Designing a nanobody against exodeoxyribonuclease 7 small subunit

The target is exodeoxyribonuclease 7 small subunit from Cyanophyceae.

Target sequence: MSDSTRTSRRKSASVPNQEAWNYEVTVAKVEAIVNKIESGEMELASVFDEFNAAIEYLRQCENFLAQKRQQMNLVIHTLAEETESF

Starting nanobody, numbered sequentially along the chain: QVQLVESGGGLVQAGGSLRLSCAASGRGFEELVAGWFRQAPGKERDIVAAIIWSTGQAYYADSVKGRFTISRDNAKNTVYLQMNSLKPEDTAVYYCNALLGYHESGESEHSWGQGTQVTVSS

Here is the predicted structure of the unmutated complex.
């Protein structure tokens, strides 16, 4: 089983917050929800909301990966153009 | 636009059984979670049962455990609620609800049926 210990919020200020979005943290949130589903520990009242949250977290992760892929494609294209100048 | 249509309600004597169906129609969607809710007159709508579409894992309210069974048929996009040992307090309008995922947008949304009346006479 992957490490399911969630990192606490950064200490400190009593204000809830607001670290920048983080891919690894978001994946861990999805894994926690999946584990509840597989173990049967999820409560009836939470089933719809927890599943919907997992879908939203997955969308966030997919968008991040798509952005990184696009950035890499731009770099590769630029390098190819430099070699074909002239 | 997905439509959910419930059927199978009616009048039954206490101790009897009914089977409710909820069929989803439309294109470009998948069901992620489906459930049954009920609302008696003057009361709030309460969740009765839910099923995770992909795994078939079912969840029940304490008041119906052992008497009601939720199931699904993947081929028909249909969710069922088998209600046995019915009691007068089960009298309500029963609604199906589904959490749908759309492949094109990646978004999800809840969809509700119109409801079907179940009346259990003593």
């Amino acid at each position: 089983m992957s490490d399911s210990t969630r990192t606490s919020r950064r200490k400190s200020a009593s204000v809830p917050n607001q670290e920048a979005w983080n891919y690894e943290v978001t994946v861990a949130k999805v894994e926690a929800i999946v584990n509840k589903i597989e173990s049967g520990e999820m409560e009836l009242a939470s089933v719809f909301d927890e599943f919907n949250a997992a879908i939203e977290y997955l969308r966030q992760c997919e968008n991040f990966l798509a952005q990184k892929r696009q950035q890499m494609n731009l770099v590769i294209h630029t390098l190819a153009e430099e070699t074909e100048s002239f | 636009q997905v439509q959910l249509v419930e059927s199978g309600g009616g009048l039954v004597q206490a101790g009897g059984s009914l089977r409710l169906s909820c069929a989803a129609s439309g294109r470009g969607f998948e069901e992620l979670v489906a459930g049954w809710f009920r609302q008696a007159p003057g009361k709030e709508r309460d969740i009765v049962a839910a099923i995770i579409w992909s795994t078939g894992q079912a969840y029940y309210a304490d008041s119906v455990k052992g008497r009601f069974t939720i199931s699904r048929d993947n081929a028909k996009n249909t969710v069922y609620l088998q209600m046995n040992s019915l009691k007068p307090e089960d009298t309500a309008v029963y609604y199906c609800n589904a959490l749908l995922g759309y492949h094109e947008s990646g978004e999800s949304e809840h969809s509700w049926g119109q409801g079907t009346q179940v009346t259990v006479s003593s």

None of these nanobodies has been made or tested, so every structure and binding effect is a computed prediction.

1. Do tyrosine in place of Leu32 and valine in place of Ile52 weaken or strengthen the nanobody's predicted binding? Both original residues rest against target Phe51, and Leu32 also meets target Ile55. They strengthen it, and this variant becomes the incumbent, the design to build on and beat. Tyr32 keeps both contacts, while Val52 only grazes target Ile37 and Phe51. Binder Thr55 and Gln57 now reach target Glu38 and Gly40, respectively. An aromatic ring may suit the hydrophobic patch, but neither substitution can take sole credit.

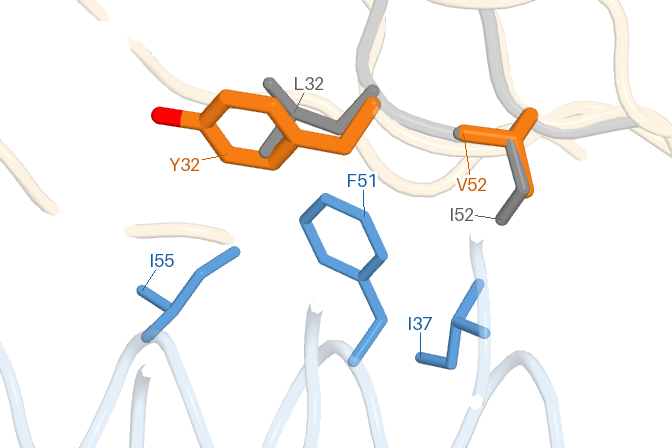
Tyrosine in place of Leu32 and valine in place of Ile52, with old side chains in gray overlaid on the new pose, new ones in orange, and target Ile37, Phe51 and Ile55 in blue. Throughout, dashed lines are the polar contacts of just the one model drawn; the text follows the consensus of the predictions, so the two can differ.

2. True or false: glutamine in place of Tyr32, which lies against target Phe51 and Ile55, is predicted to favor binding? False; it is expected to disfavor binding, and Tyr32 stays. No reliable bound arrangement emerges. A flexible, polar amide is probably a poor match for two nonpolar side chains.

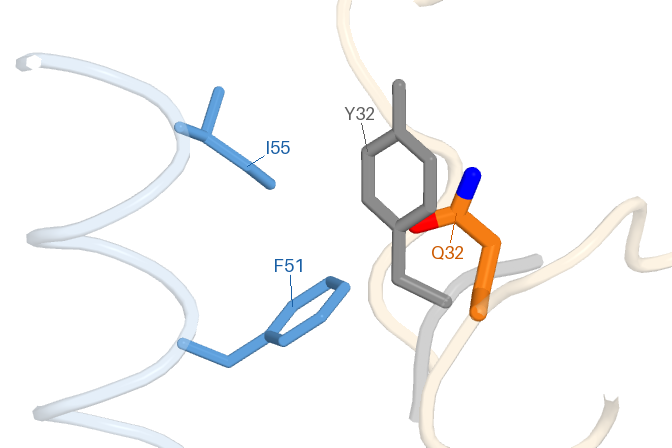
Glutamine in place of Tyr32, with target Phe51 and Ile55.

3. Where do histidine in place of Tyr32 and asparagine in place of Gln57 belong: stronger predicted binder, weaker, or no change? Tyr32 covers target Phe51 and Ile55, and Gln57 touches target Glu38 and Gly40. The pair belongs under much weaker, and is dropped. The variant cannot be placed with confidence. Both replacements are smaller and may fall short of their partners.

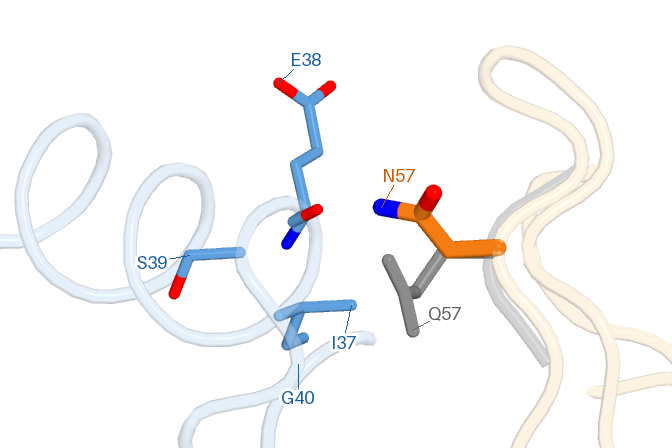
Asparagine in place of Gln57, overlaid on the incumbent's pose, with target Ile37, Glu38, Ser39 and Gly40.

4. With isoleucine in place of Gly106 and histidine in place of Ser108, would you expect a stronger or weaker binder? The Gly106 backbone hydrogen-bonds to target Arg59, and Ser108 to target Asn52. The prediction is weaker, so the incumbent stands. The new contacts are uncertain, but this stretch of the binder's CDR3 loop may need small residues to approach the target helix.

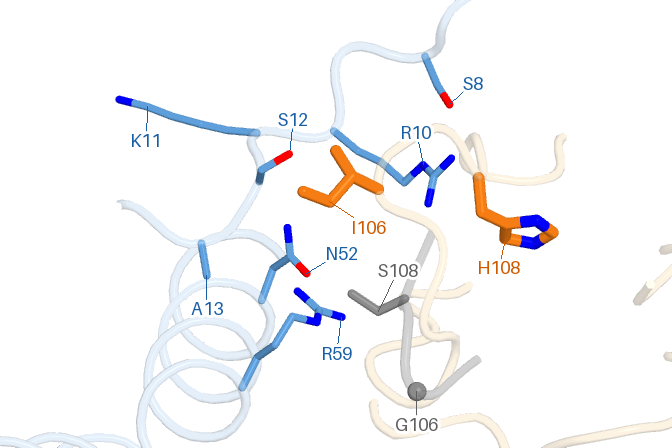
Isoleucine in place of Gly106 and histidine in place of Ser108, overlaid on the incumbent's pose, with target residues including Asn52 and Arg59.

5. Do leucine in place of Val52 and alanine in place of Tyr59 weaken or strengthen modelled binding? Val52 brushes target Ile37 and Phe51. Tyr59 spans target Ile37, Gly40, Met42, Leu44 and Val47, and hydrogen-bonds to the Ile37 backbone. They weaken it greatly, and neither is kept. No trustworthy pose results. Losing tyrosine's ring and hydroxyl is the likelier cause, though leucine may contribute.

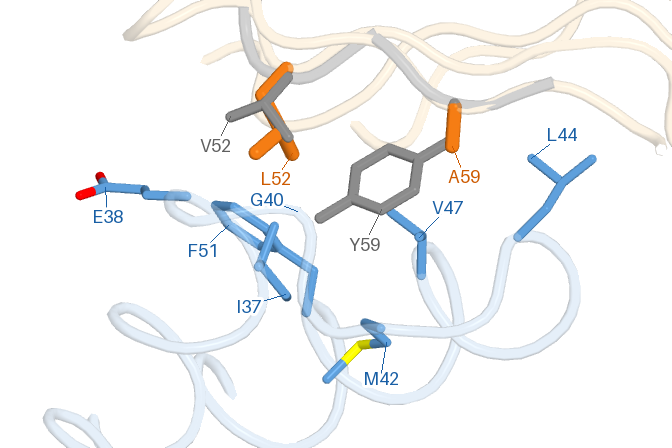
Alanine in place of Tyr59 and leucine in place of Val52, overlaid on the incumbent's pose, with target residues including Ile37, Met42, Leu44, Val47 and Phe51.

6. True or false: isoleucine in place of Leu99, which contacts target Phe48, Phe51 and Asn52, would favor binding? False; computed binding weakens, and Leu99 remains. Isoleucine meets the same residues and binder Val52 settles against target Ile37, but binder Ser108 loses its hydrogen bond to target Asn52. Branching closer to the backbone may nudge the loop out of position.

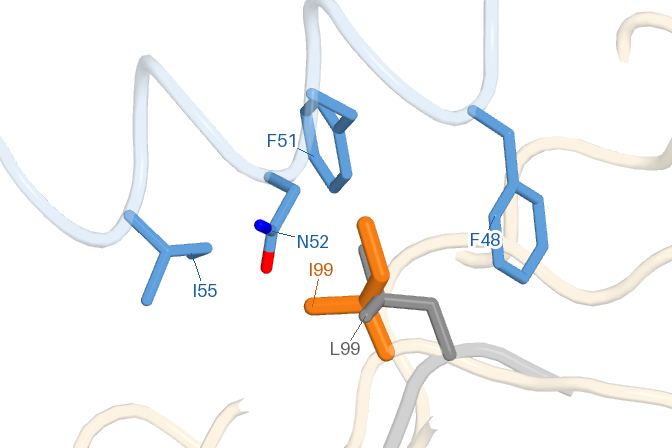
Isoleucine in place of Leu99, with target Phe48, Phe51, Asn52 and Ile55.

7. How would you sort tyrosine in place of both Asn97 and His110: stronger, weaker, or no change? His110 rests on target Phe48, which Asn97 hardly reaches. The predicted binder is stronger, and both tyrosines join the incumbent. Each presses against target Phe48. Tyr110 also meets target Asn52 and hydrogen-bonds to target Asp49 and the Phe48 backbone. Binder Ala50 gains contact with that phenylalanine as binder Phe37 loses it. Aromatic packing and new hydrogen bonds plausibly help, though their shares cannot be separated.

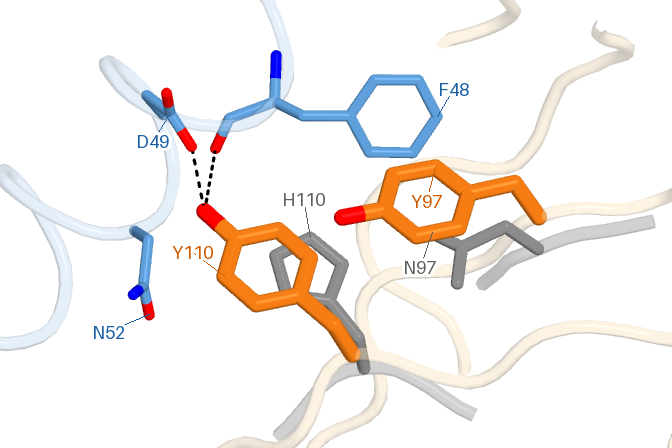
Tyrosine in place of both Asn97 and His110, with target Phe48, Asp49 and Asn52.

8. Would isoleucine in place of Ala34 and tryptophan in place of Tyr97 make a stronger or weaker binder? Ala34 skims target Phe48, while Tyr97 sits against it. The result is predicted to be far weaker and is set aside. Its placement is unreliable, but two enlarged side chains may overcrowd the space around target Phe48.

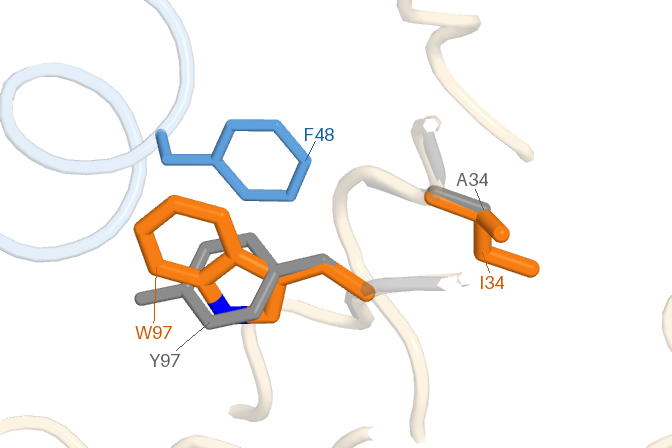
Isoleucine in place of Ala34 and tryptophan in place of Tyr97, overlaid on the incumbent's pose, with target Phe48.

9. Does asparagine in place of Thr55, which leans on target Glu38, weaken or strengthen predicted binding? It strengthens it, and Asn55 is carried forward. Asparagine keeps the contact and adds a hydrogen bond to the Glu38 backbone, while binder Gln57 gains contact with target Ser39. The amide probably reaches a backbone group at the helix end that threonine's hydroxyl cannot.

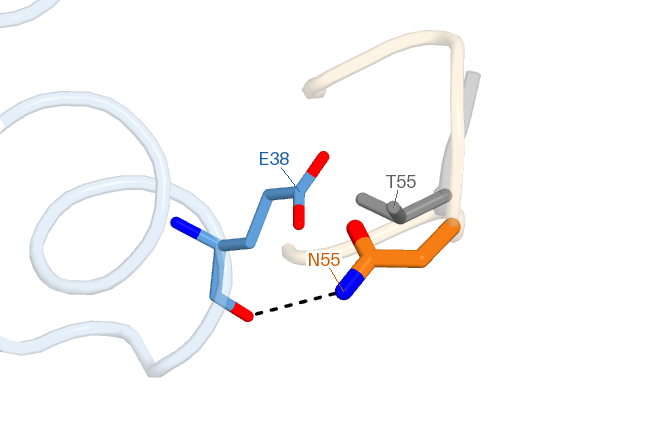
Asparagine in place of Thr55, with target Glu38.

10. True or false: in this newer incumbent, glutamine in place of Tyr32 would favor binding? The tyrosine still covers target Phe51 and Ile55. False; predicted binding falls sharply, and Tyr32 is retained. Gln32 holds target Phe51 but loses Ile55, and binder Tyr110 loses its hold on target Phe48 and Asp49. Contacts gained by binder Phe37, Val52 and Tyr102 do not compensate. The ring at position 32 may help seat the wider interface.

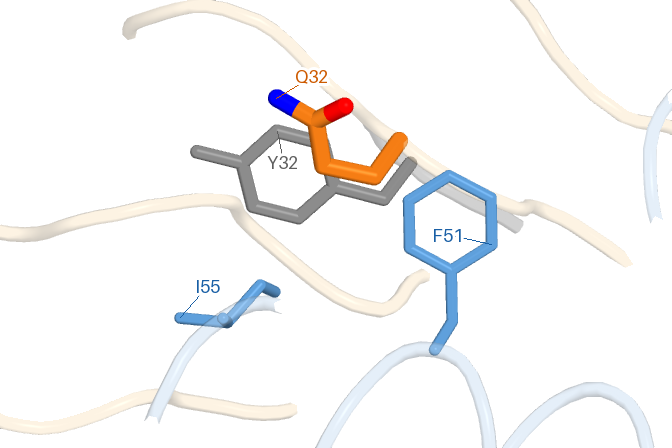
Glutamine in place of Tyr32, beside target Phe51 and Ile55.

11. Do threonine in place of Ser105 and tyrosine in place of Glu109 count as stronger, weaker, or no change? Ser105 lightly touches target Arg59, and Glu109 has no lasting target contact. Essentially no change is predicted, so the incumbent stays. Thr105 hydrogen-bonds to target Arg59 through its backbone, while Tyr109 finds no steady partner. Neither side chain seems to matter much here.

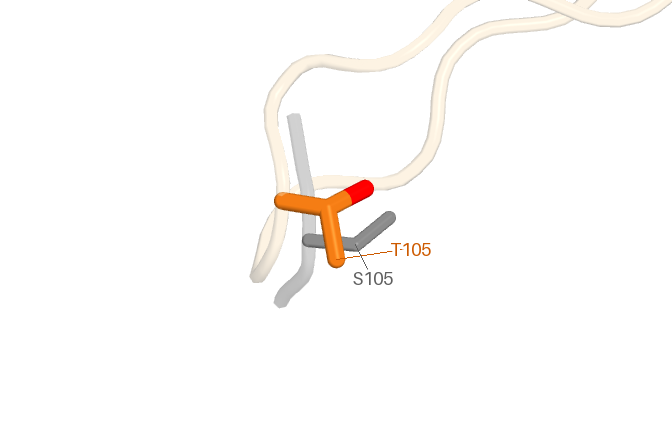
Threonine in place of Ser105, with no target residue near enough to be drawn.

12. Given glutamine in place of Tyr32 and serine in place of His103, would you call the binder stronger or weaker? Tyr32 contacts target Phe51 and Ile55, whereas His103 has no consistent target partner. It is modelled as much weaker and is discarded. Gln32 only grazes target Phe51, and Ser103 stays unengaged. Binder Leu99 and Tyr102 pick up target Ile55, but losses include binder Val33's contact with target Val47. Since glutamine alone does similar harm, it is the probable cause.

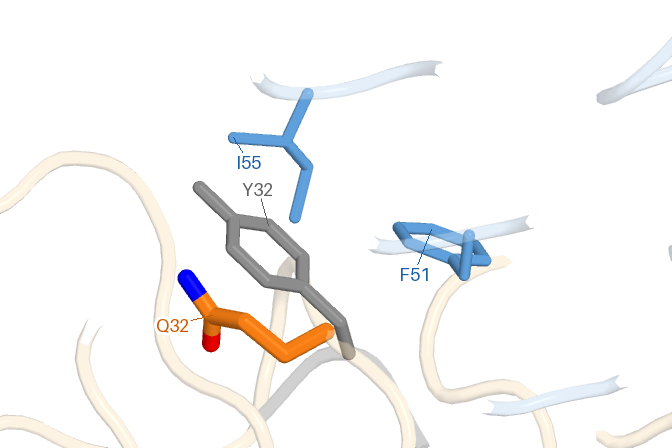
Glutamine in place of Tyr32, shown with target Phe51 and Ile55.

13. Do serine in place of Gln57 and aspartate in place of Glu107 weaken or strengthen computed binding? Gln57 lies along target Glu38, Ser39 and Gly40, and Glu107 forms a salt bridge with target Arg59. They weaken it severely, leaving the incumbent unchanged. No dependable pose is found. Both side chains become shorter, so lost reach at either site could be responsible, even though aspartate keeps the charge.

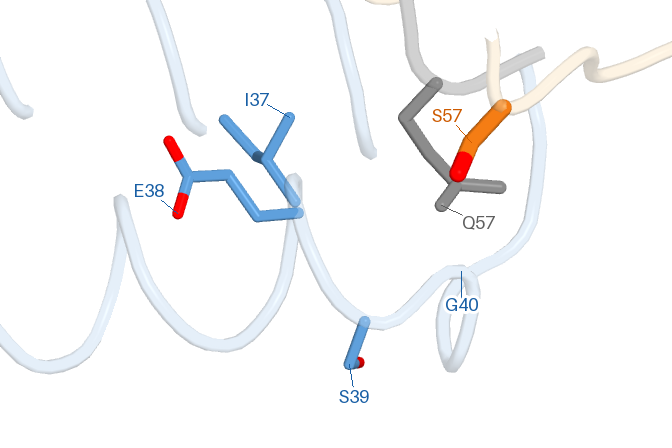
Serine in place of Gln57, with target Ile37, Glu38, Ser39 and Gly40.

14. True or false: proline in place of Ala58 and isoleucine in place of Gly101 would favor binding? Neither original residue steadily touches the target. False; predicted binding is far weaker, and neither is adopted. Pro58 makes no steady contact, and Ile101 just brushes target Ile55. The nanobody shifts, losing its Ile47 contact with target Phe48 and its hydrogen bonds from Tyr59 to target Gly40 and Gly106 to target Arg59. Adding proline or removing glycine restricts the backbone, which may distort the loops.

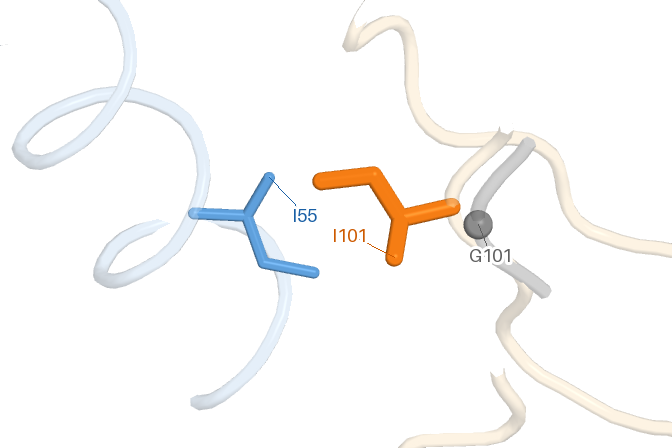
Isoleucine in place of Gly101, with target Ile55.

15. Which bin fits threonine in place of Ser105 alone: stronger, weaker, or no change? The serine makes only glancing contact with target Arg59. The prediction is about no change, and Ser105 stays. Thr105 has no steady target contact, and binder Gly106 loses its hydrogen bond to target Arg59, suggesting that this bond is dispensable by itself.

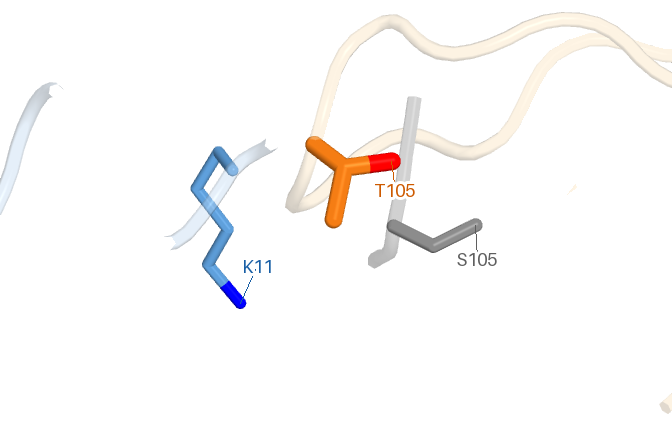
Threonine in place of Ser105, with target Lys11.

16. Would alanine in place of Val33 and serine in place of Asn55 give a stronger or weaker binder? Val33 nestles among target Val47, Phe48 and Phe51, and Asn55 touches target Glu38 and bonds to its backbone. The expected binder is far weaker, so the incumbent holds. The variant's position is uncertain. Alanine may leave a hydrophobic gap, serine may miss the hydrogen bond, or both.

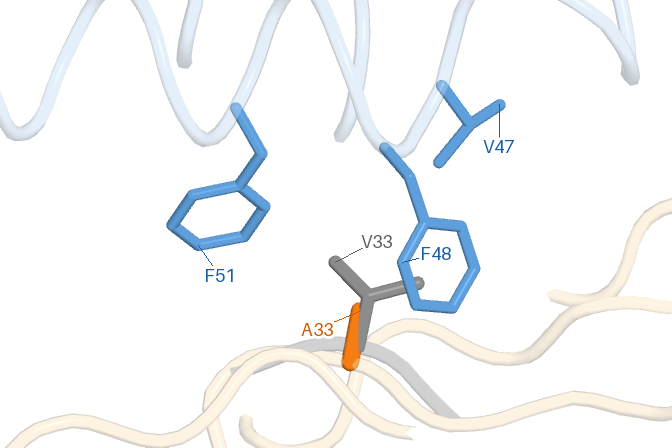
Alanine in place of Val33, with target Val47, Phe48 and Phe51.

The best design overall is variant 9, carrying Tyr32, Val52, Asn55, Tyr97 and Tyr110. It is predicted to bind far better than the starting nanobody, with moderate confidence in the modelled interface.

Final sequence: QVQLVESGGGLVQAGGSLRLSCAASGRGFEEYVAGWFRQAPGKERDIVAAIVWSNGQAYYADSVKGRFTISRDNAKNTVYLQMNSLKPEDTAVYYCYALLGYHESGESEYSWGQGTQVTVSS

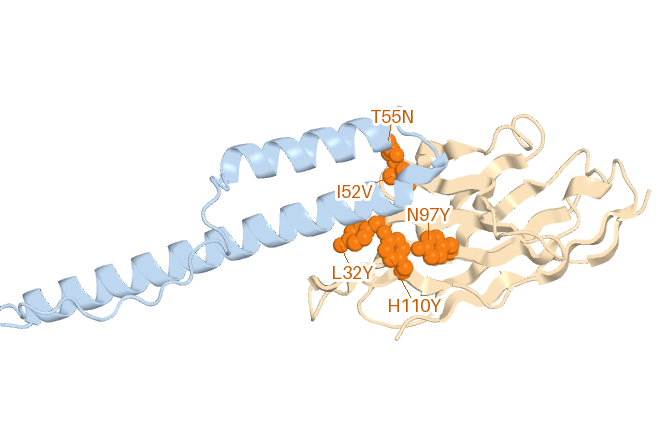
The whole final complex, with the target in pale blue, the binder in pale orange, and side chains that differ from the start as orange spheres.

The predictions favor a binder that covers the target's hydrophobic helical face with well-fitted nonpolar and aromatic side chains. That means Tyr32 over target Phe51 and Ile55, Val33 and Leu99 against target Phe51, and Ile47, Tyr97 and Tyr110 around target Phe48. Tyrosine also suits binder position 59, where it combines broad packing with hydrogen bonds to the backbone of target Ile37 and Gly40.

Around this core, the predictions favor polar residues with enough reach. Binder Ser54, Asn55 and Gln57 engage target Glu38, Ser108 bonds to target Asn52, Tyr110 bonds to target Asp49, and Glu107 pairs with target Arg59.

They argue against glutamine at binder position 32 and isoleucine at 99. Less certainly, because the substitutions come in pairs, they also argue against shrinking binder residues 33, 55, 57, 59 or 107, adding bulk at 34, 97, 106 or 108, and stiffening the backbone at 58 or 101.